# A minibinder against the strands of a CooT family protein

A phenylalanine sits in a loop just past one of the target's strands, and the starting minibinder gathers several side chains around it. The target is a bacterial nickel-binding protein of the CooT family. All structures and binding effects here are computed, with none measured at the bench.

Target: MCLANIYQSGRAGKPLVKSVAYLRINGNRIVAENLTGETEVMQAKINEIDFMNSDVFVDELAPESSKYGIEERK

Starting binder: HPPETGSITVIADGKSKKYKIVVESEDGEISDEKEVKNGEKATMTFAAKKAELFRLIVTDEDGETKEFPFIFEPKNQ

Predicted complex (target, then binder):
């Protein structure tokens, strides 16, 4: 089992998600799940995976664009 | 139904001069295999008709491996 941290591409800063046990990838949607079953949903594309450090770098599309309500009316 | 393809870019940056990168399907079939120099990127591809577990496997020159499991979920699933 590989635990990974997910970072925004750019090589600096805090991880977006810590201790990820696996990823579910559906187009530009990523679901990261940790060992306690908690999930984080991101609208992002995986840029690269650094295997030696167990780091996943993503290009997050935008926090606002990650909302699920494409049919949501205001 | 043709399978949907996906891709993930991988870097192996460590002690070895070269690494082998493999994407292996749940039943052990190799979906993609490439060799890269230390610190170089490789875009690995895979395909599935429905949600499927894959493993990204990186092997160094000593035969030591690291694995990263992921689930690829086609849009038409």
């Amino acid at each position: 089992m590989c635990l990974a941290n997910i970072y925004q591409s750019g090589r600096a800063g805090k991880p977006l998600v810590k201790s990820v046990a696996y990823l579910r990838i559906n187009g530009n949607r990523i679901v990261a799940e940790n060992l306690t079953g908690e999930t984080e949903v991101m609208q992002a594309k995986i840029n690269e995976i650094d295997f030696m450090n167990s780091d996943v770098f993503v290009d997050e599309l935008a926090p606002e664009s990650s909302k699920y309500g494409i049919e949501e009316r205001k | 139904h043709p399978p949907e393809t996906g891709s993930i870019t991988v870097i192996a940056d460590g002690k070895s001069k070269k690494y082998k990168i493999v994407v292996e399907s749940e039943d052990g079939e190799i979906s993609d295999e490439k060799e890269v120099k230390n610190g170089e990127k490789a875009t690995m591809t895979f395909a599935a008709k429905k949600a499927e577990l894959f493993r990204l496997i990186v092997t160094d020159e000593d035969g030591e491996t690291k694995e990263f499991p992921f689930i690829f979920e086609p849009k038409n699933q």

That phenylalanine is target Phe51. Binder strand 1 pairs with the backbone at target Ile49 and Phe51, and binder strand 6 with target Leu23 and Ile25. Each round makes swaps in the reference, the best binder so far.

## The edges of the paired strands

Round 1 is T9R. Binder Thr9 packs against target Glu48 and pairs with the Ile49 backbone. With the arginine, the complex is predicted to be about as stable, so the reference stays. Arg9 keeps both contacts and adds hydrogen bonds to target Asn47, perhaps too exposed to water to count for much.

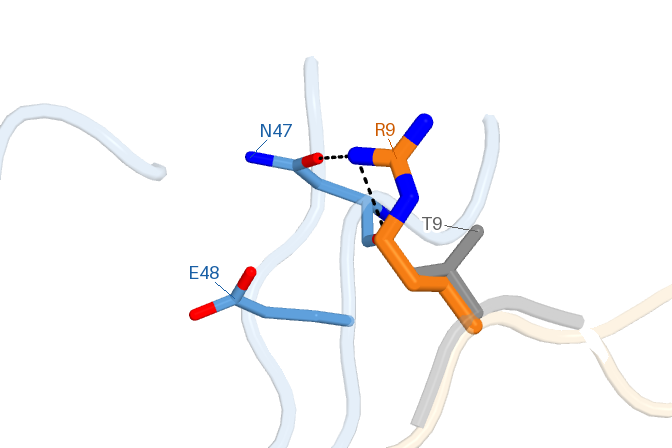
T9R beside target Asn47 and Glu48, with the old side chain gray, the new one orange and target residues blue. Throughout, dashed lines are the polar contacts of just the one model drawn; the text follows the consensus of the predictions, so the two can differ.

Round 2, K66F, replaces a lysine lying against target Phe51. The binder is predicted to bind far less tightly, and the swap is dropped. No reliable pose emerges; possibly a rigid ring cannot fit where a flexible chain does.

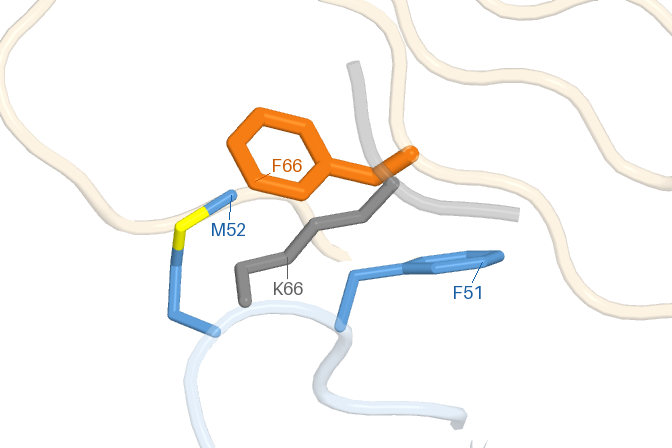
K66F with target Phe51 and Met52.

Round 3, K75Q, changes a loop lysine that only grazes target Asn26. The variant shows better predicted binding and becomes the reference. Gln75 settles against target Asn26 and Gly27, a turn that may suit a shorter, neutral side chain.

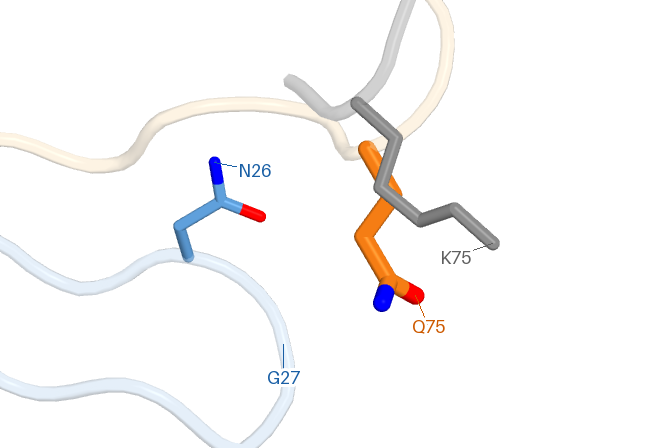
K75Q with target Asn26 and Gly27.

Round 4 is I11K, where binder Ile11 makes backbone hydrogen bonds to target Ile49 and Phe51. Predicted binding is about equal, and the reference stands. Lys11 keeps those bonds, lies along target Glu48 and Asp50 and forms a salt bridge with Glu48. The backbone pairing probably matters more than the added charge.

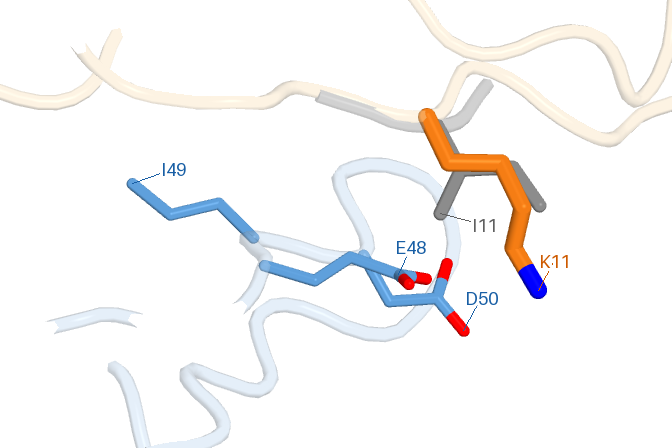
I11K with target Glu48, Ile49 and Asp50.

Round 5 combines I11K with D13P and E73I. Binder Ile11 pairs as before, and Asp13 skims target Met52. Binder Glu73 forms a salt bridge to target Arg24 and hydrogen bonds to Asn26 and the Ile25 backbone. Modeling suggests a gain in affinity, and all three are kept. Pro13 now rests on target Phe51, while Ile73 keeps the backbone bond but gives up the polar side-chain contacts. Since I11K alone was neutral, the gain probably needs at least one of the other swaps.

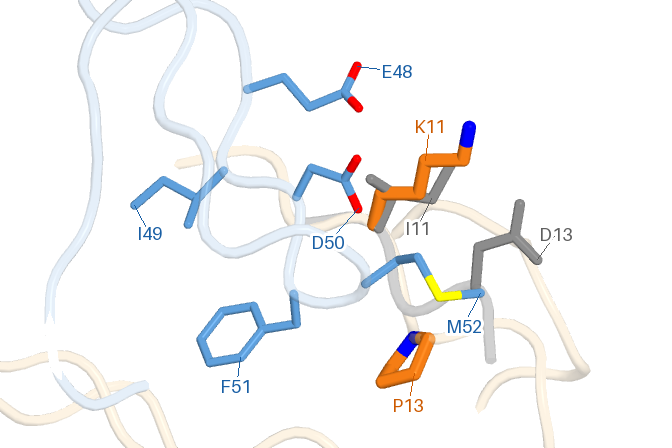
I11K and D13P with target Glu48, Ile49, Asp50, Phe51 and Met52.

Round 6, A51E, alters a binder loop alanine with no lasting target contact. The swap weakens predicted binding and is discarded. Glu51 gains a salt bridge to target Arg24, but binder Phe70 loses target Leu23 and binder Ile71 loses target Tyr22. The ion pair may come at the expense of strand 6 packing.

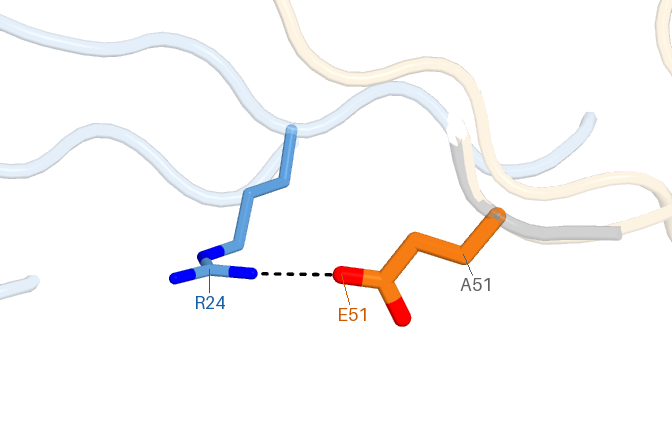
A51E with target Arg24.

## The hydrophobic center and its rim

Round 7 makes L56F, K66F and F70Y. Binder Leu56 and Lys66 both touch target Phe51, the lysine also bonding to its backbone, and binder Phe70 covers target Leu23 and Ile25. The complex is predicted to be far less stable, so none is kept. There is no trustworthy pose. K66F was very damaging alone, so this says little about the other two.

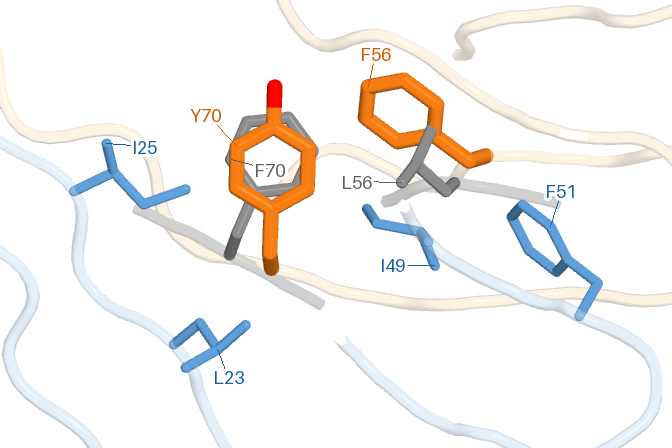
F70Y and L56F with target Leu23, Ile25, Ile49 and Phe51.

Round 8 pairs G14T with K41R. Binder Gly14 just brushes target Met52, and binder Lys41 packs and forms a salt bridge with target Glu48. The modeled binder holds more tightly and becomes the reference. Arg41 retains the bridge, Thr14 remains peripheral, and binder Pro13 now reaches target Met52. A better-seated loop or arginine's broader charged group could be responsible.

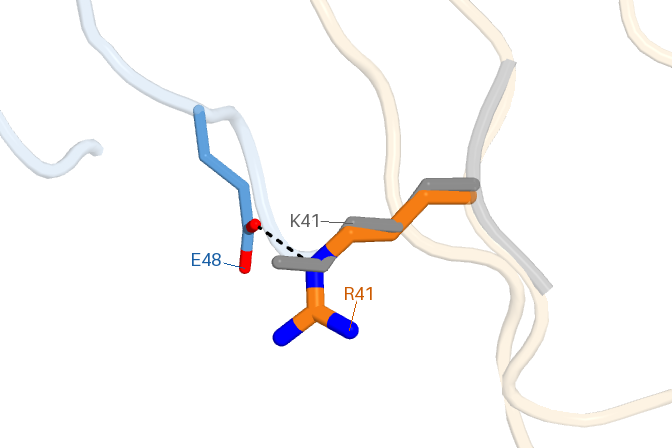
K41R with target Glu48.

Round 9 tries V10A, L56I and E64N. Binder Val10 and Leu56 flank target Phe51, while Glu64 has no steady partner. Predicted binding is essentially unchanged, and so is the reference. Ala10 and Ile56 both still touch the ring, suggesting some latitude among aliphatic side chains. Asn64 stays clear of the target.

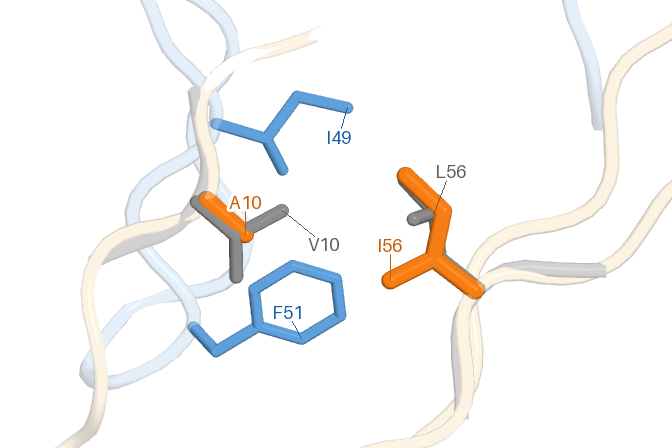
V10A and L56I with target Ile49 and Phe51.

Round 10 brings F68L, F72Q and Q75M. Binder Phe68 spans target Ala4, Leu23, Ile49 and Phe51; binder Phe72 grazes target Ile25, and Gln75 rests on target Gly27. This variant is expected to bind far worse and is set aside. Leu68 reaches only Ile49, Gln72 stays marginal, and Met75 shifts to target Asn26. Losing the ring that spans the patch is the likeliest cause, though it is not isolated.

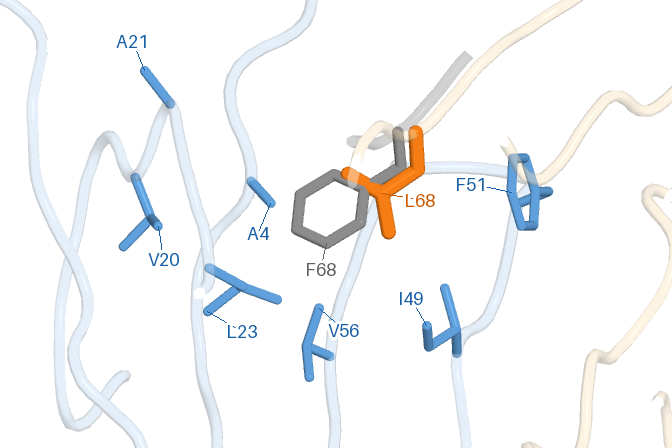
F68L with target Ala4, Val20, Ala21, Leu23, Ile49, Phe51 and Val56.

Round 11 joins V10A to I73E. Binder Val10 touches target Phe51, and binder Ile73 lies on target Arg24 and Asn26 while pairing with Ile25. Modeling suggests a loss of affinity, so the reference holds. Ala10 still meets the ring and Glu73 regains its polar bonds, but binder Ile8 loses target Ile46 and binder Pro69 loses target Tyr22. Looser packing may outweigh the restored salt bridge.

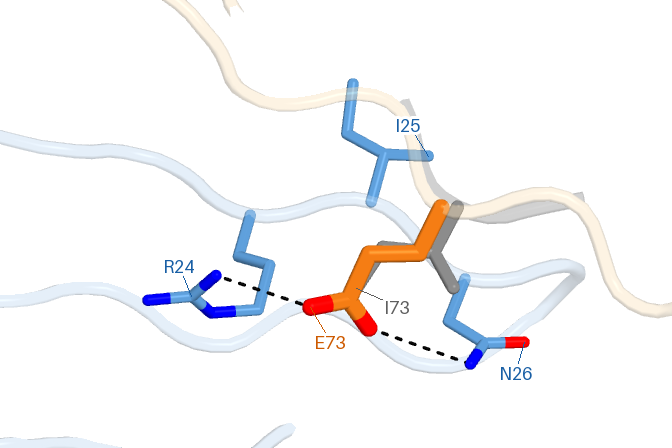
I73E with target Arg24, Ile25 and Asn26.

Round 12 is V10T with P69F. Binder Val10 sits against target Phe51, and binder Pro69 against target Met1 and Tyr22. The pair makes predicted binding much weaker and is dropped. Thr10 still touches Phe51, but Phe69 keeps only Met1, and binder Ile71 also loses Tyr22. A hydroxyl in a greasy spot, the loss of proline's backbone constraint, or both could explain it.

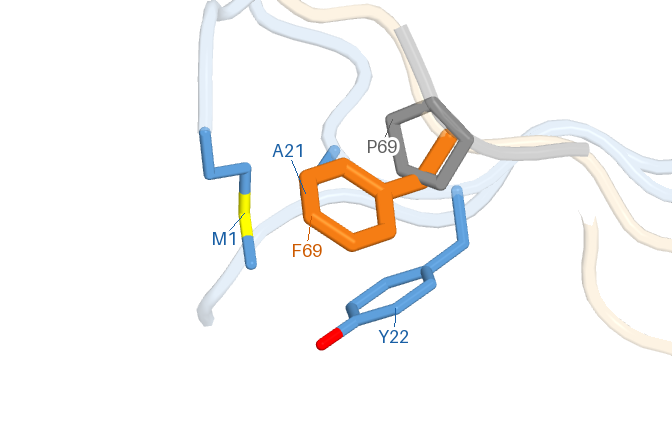
P69F with target Met1, Ala21 and Tyr22.

## Around target Ile25 and Glu48

Round 13 makes F46Y and A51N, at binder positions with no steady target contact. The complex is predicted to be more stable, and this becomes the reference. Tyr46 only brushes target Ile25 and Asn51 finds no lasting partner, so the contacts do not explain the gain.

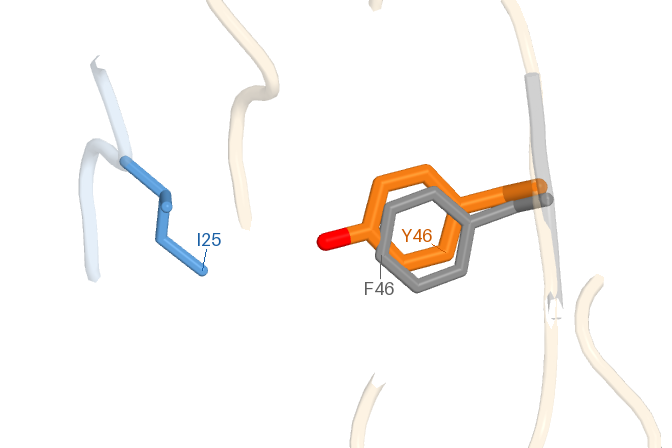
F46Y with target Ile25.

Round 14 tests F70Y alone, where binder Phe70 covers target Leu23 and Ile25. The binder is predicted to bind far less tightly, and phenylalanine stays. Tyr70 packs on target Tyr22 instead and bonds to the Leu23 backbone, while binder Phe68 loses Leu23. The hydroxyl seems unwelcome on this nonpolar surface, displacing the ring and disturbing its neighbors.

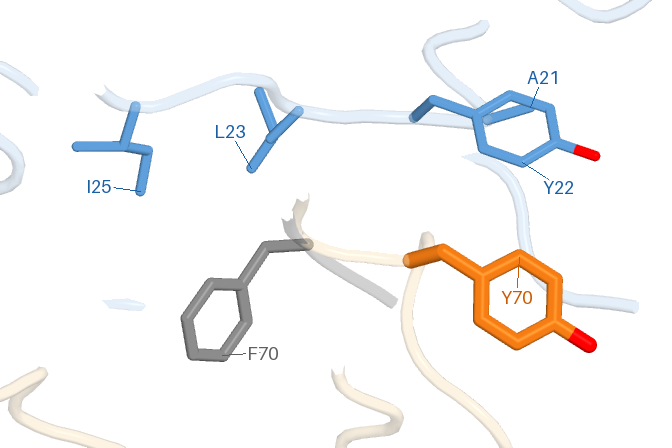
F70Y with target Ala21, Tyr22, Leu23 and Ile25.

Round 15 applies R41K, K66Q and I73E. Binder Arg41 pairs with target Glu48, Lys66 touches target Met1 and Phe51, and Ile73 lies along target Arg24 to Asn26. Predicted binding is about the same, leaving the reference in place. Lys41 keeps the salt bridge, Gln66 keeps the packing and backbone hydrogen bond to Phe51, and Glu73 bridges to Arg24. These positions appear to accept flexible polar side chains, although effects could cancel.

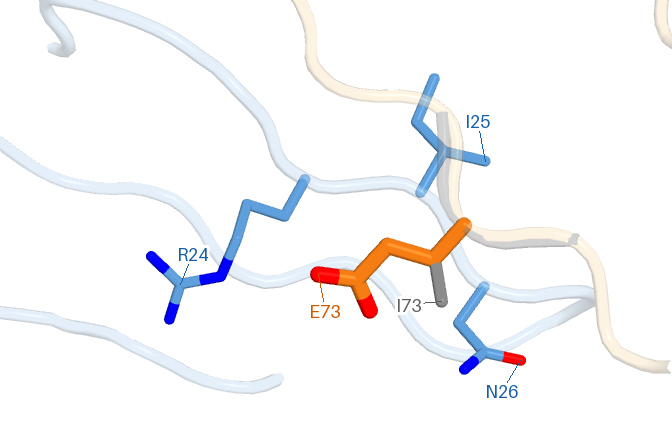
I73E with target Arg24, Ile25 and Asn26.

Round 16 combines K11F, I71S and F72L. Binder Lys11 pairs with target Ile49 and Phe51 and touches Asp50. Binder Ile71 pairs with target Leu23 and Ile25 and packs on Tyr22 and Arg24, while Phe72 grazes Ile25. The variant is expected to bind far worse and is not kept. No dependable pose results. Serine may support strand pairing less well than isoleucine, but the three effects cannot be separated.

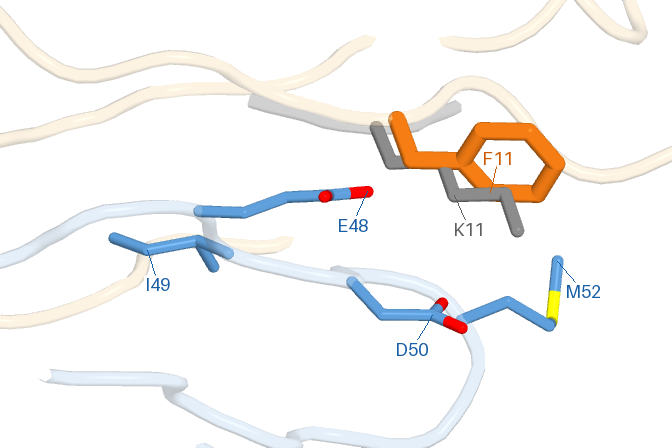
K11F with target Glu48, Ile49, Asp50 and Met52.

## What the target wants

The best design is the round 13 reference, carrying I11K, D13P, G14T, K41R, F46Y, A51N, E73I and K75Q. It is predicted to bind far better than the start, with a confidently modeled interface.

Final binder: HPPETGSITVKAPTKSKKYKIVVESEDGEISDEKEVKNGERATMTYAAKKNELFRLIVTDEDGETKEFPFIFIPQNQ

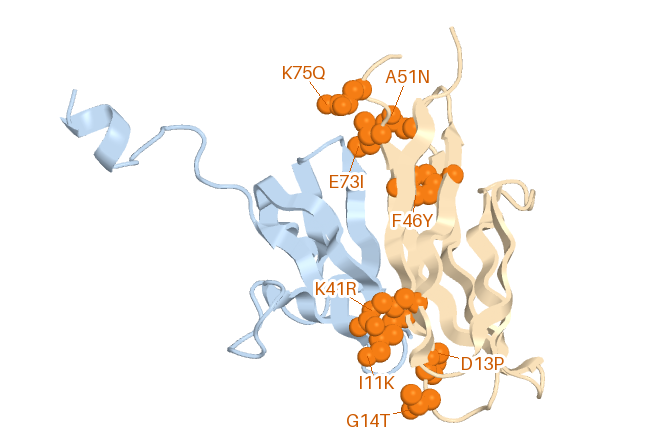
The final complex, with the target pale blue, the binder pale orange and side chains that differ from the start as orange spheres.

The predictions favor two paired edges: binder residues 9 and 11 along target Ile49 and Phe51, and binder 71 and 73 along target Leu23 and Ile25. Between them, binder Phe68 and Phe70 cover the hydrophobic patch, supported by Ile8, Pro69 and Ile71. Target Phe51 is best surrounded by aliphatic side chains at binder 10, 56 and 58, proline at 13, and a flexible lysine or glutamine at 66. At the rim, the favored design has a positive charge at binder 41 facing target Glu48 and glutamine at 75 against target Gly27.

The models argue against phenylalanine at binder 66, tyrosine at 70 and glutamate at 51 and, less directly, against shrinking 68 or 71 or replacing Pro69. Added salt bridges bring no clear predicted benefit, so preserving the nonpolar packing comes first.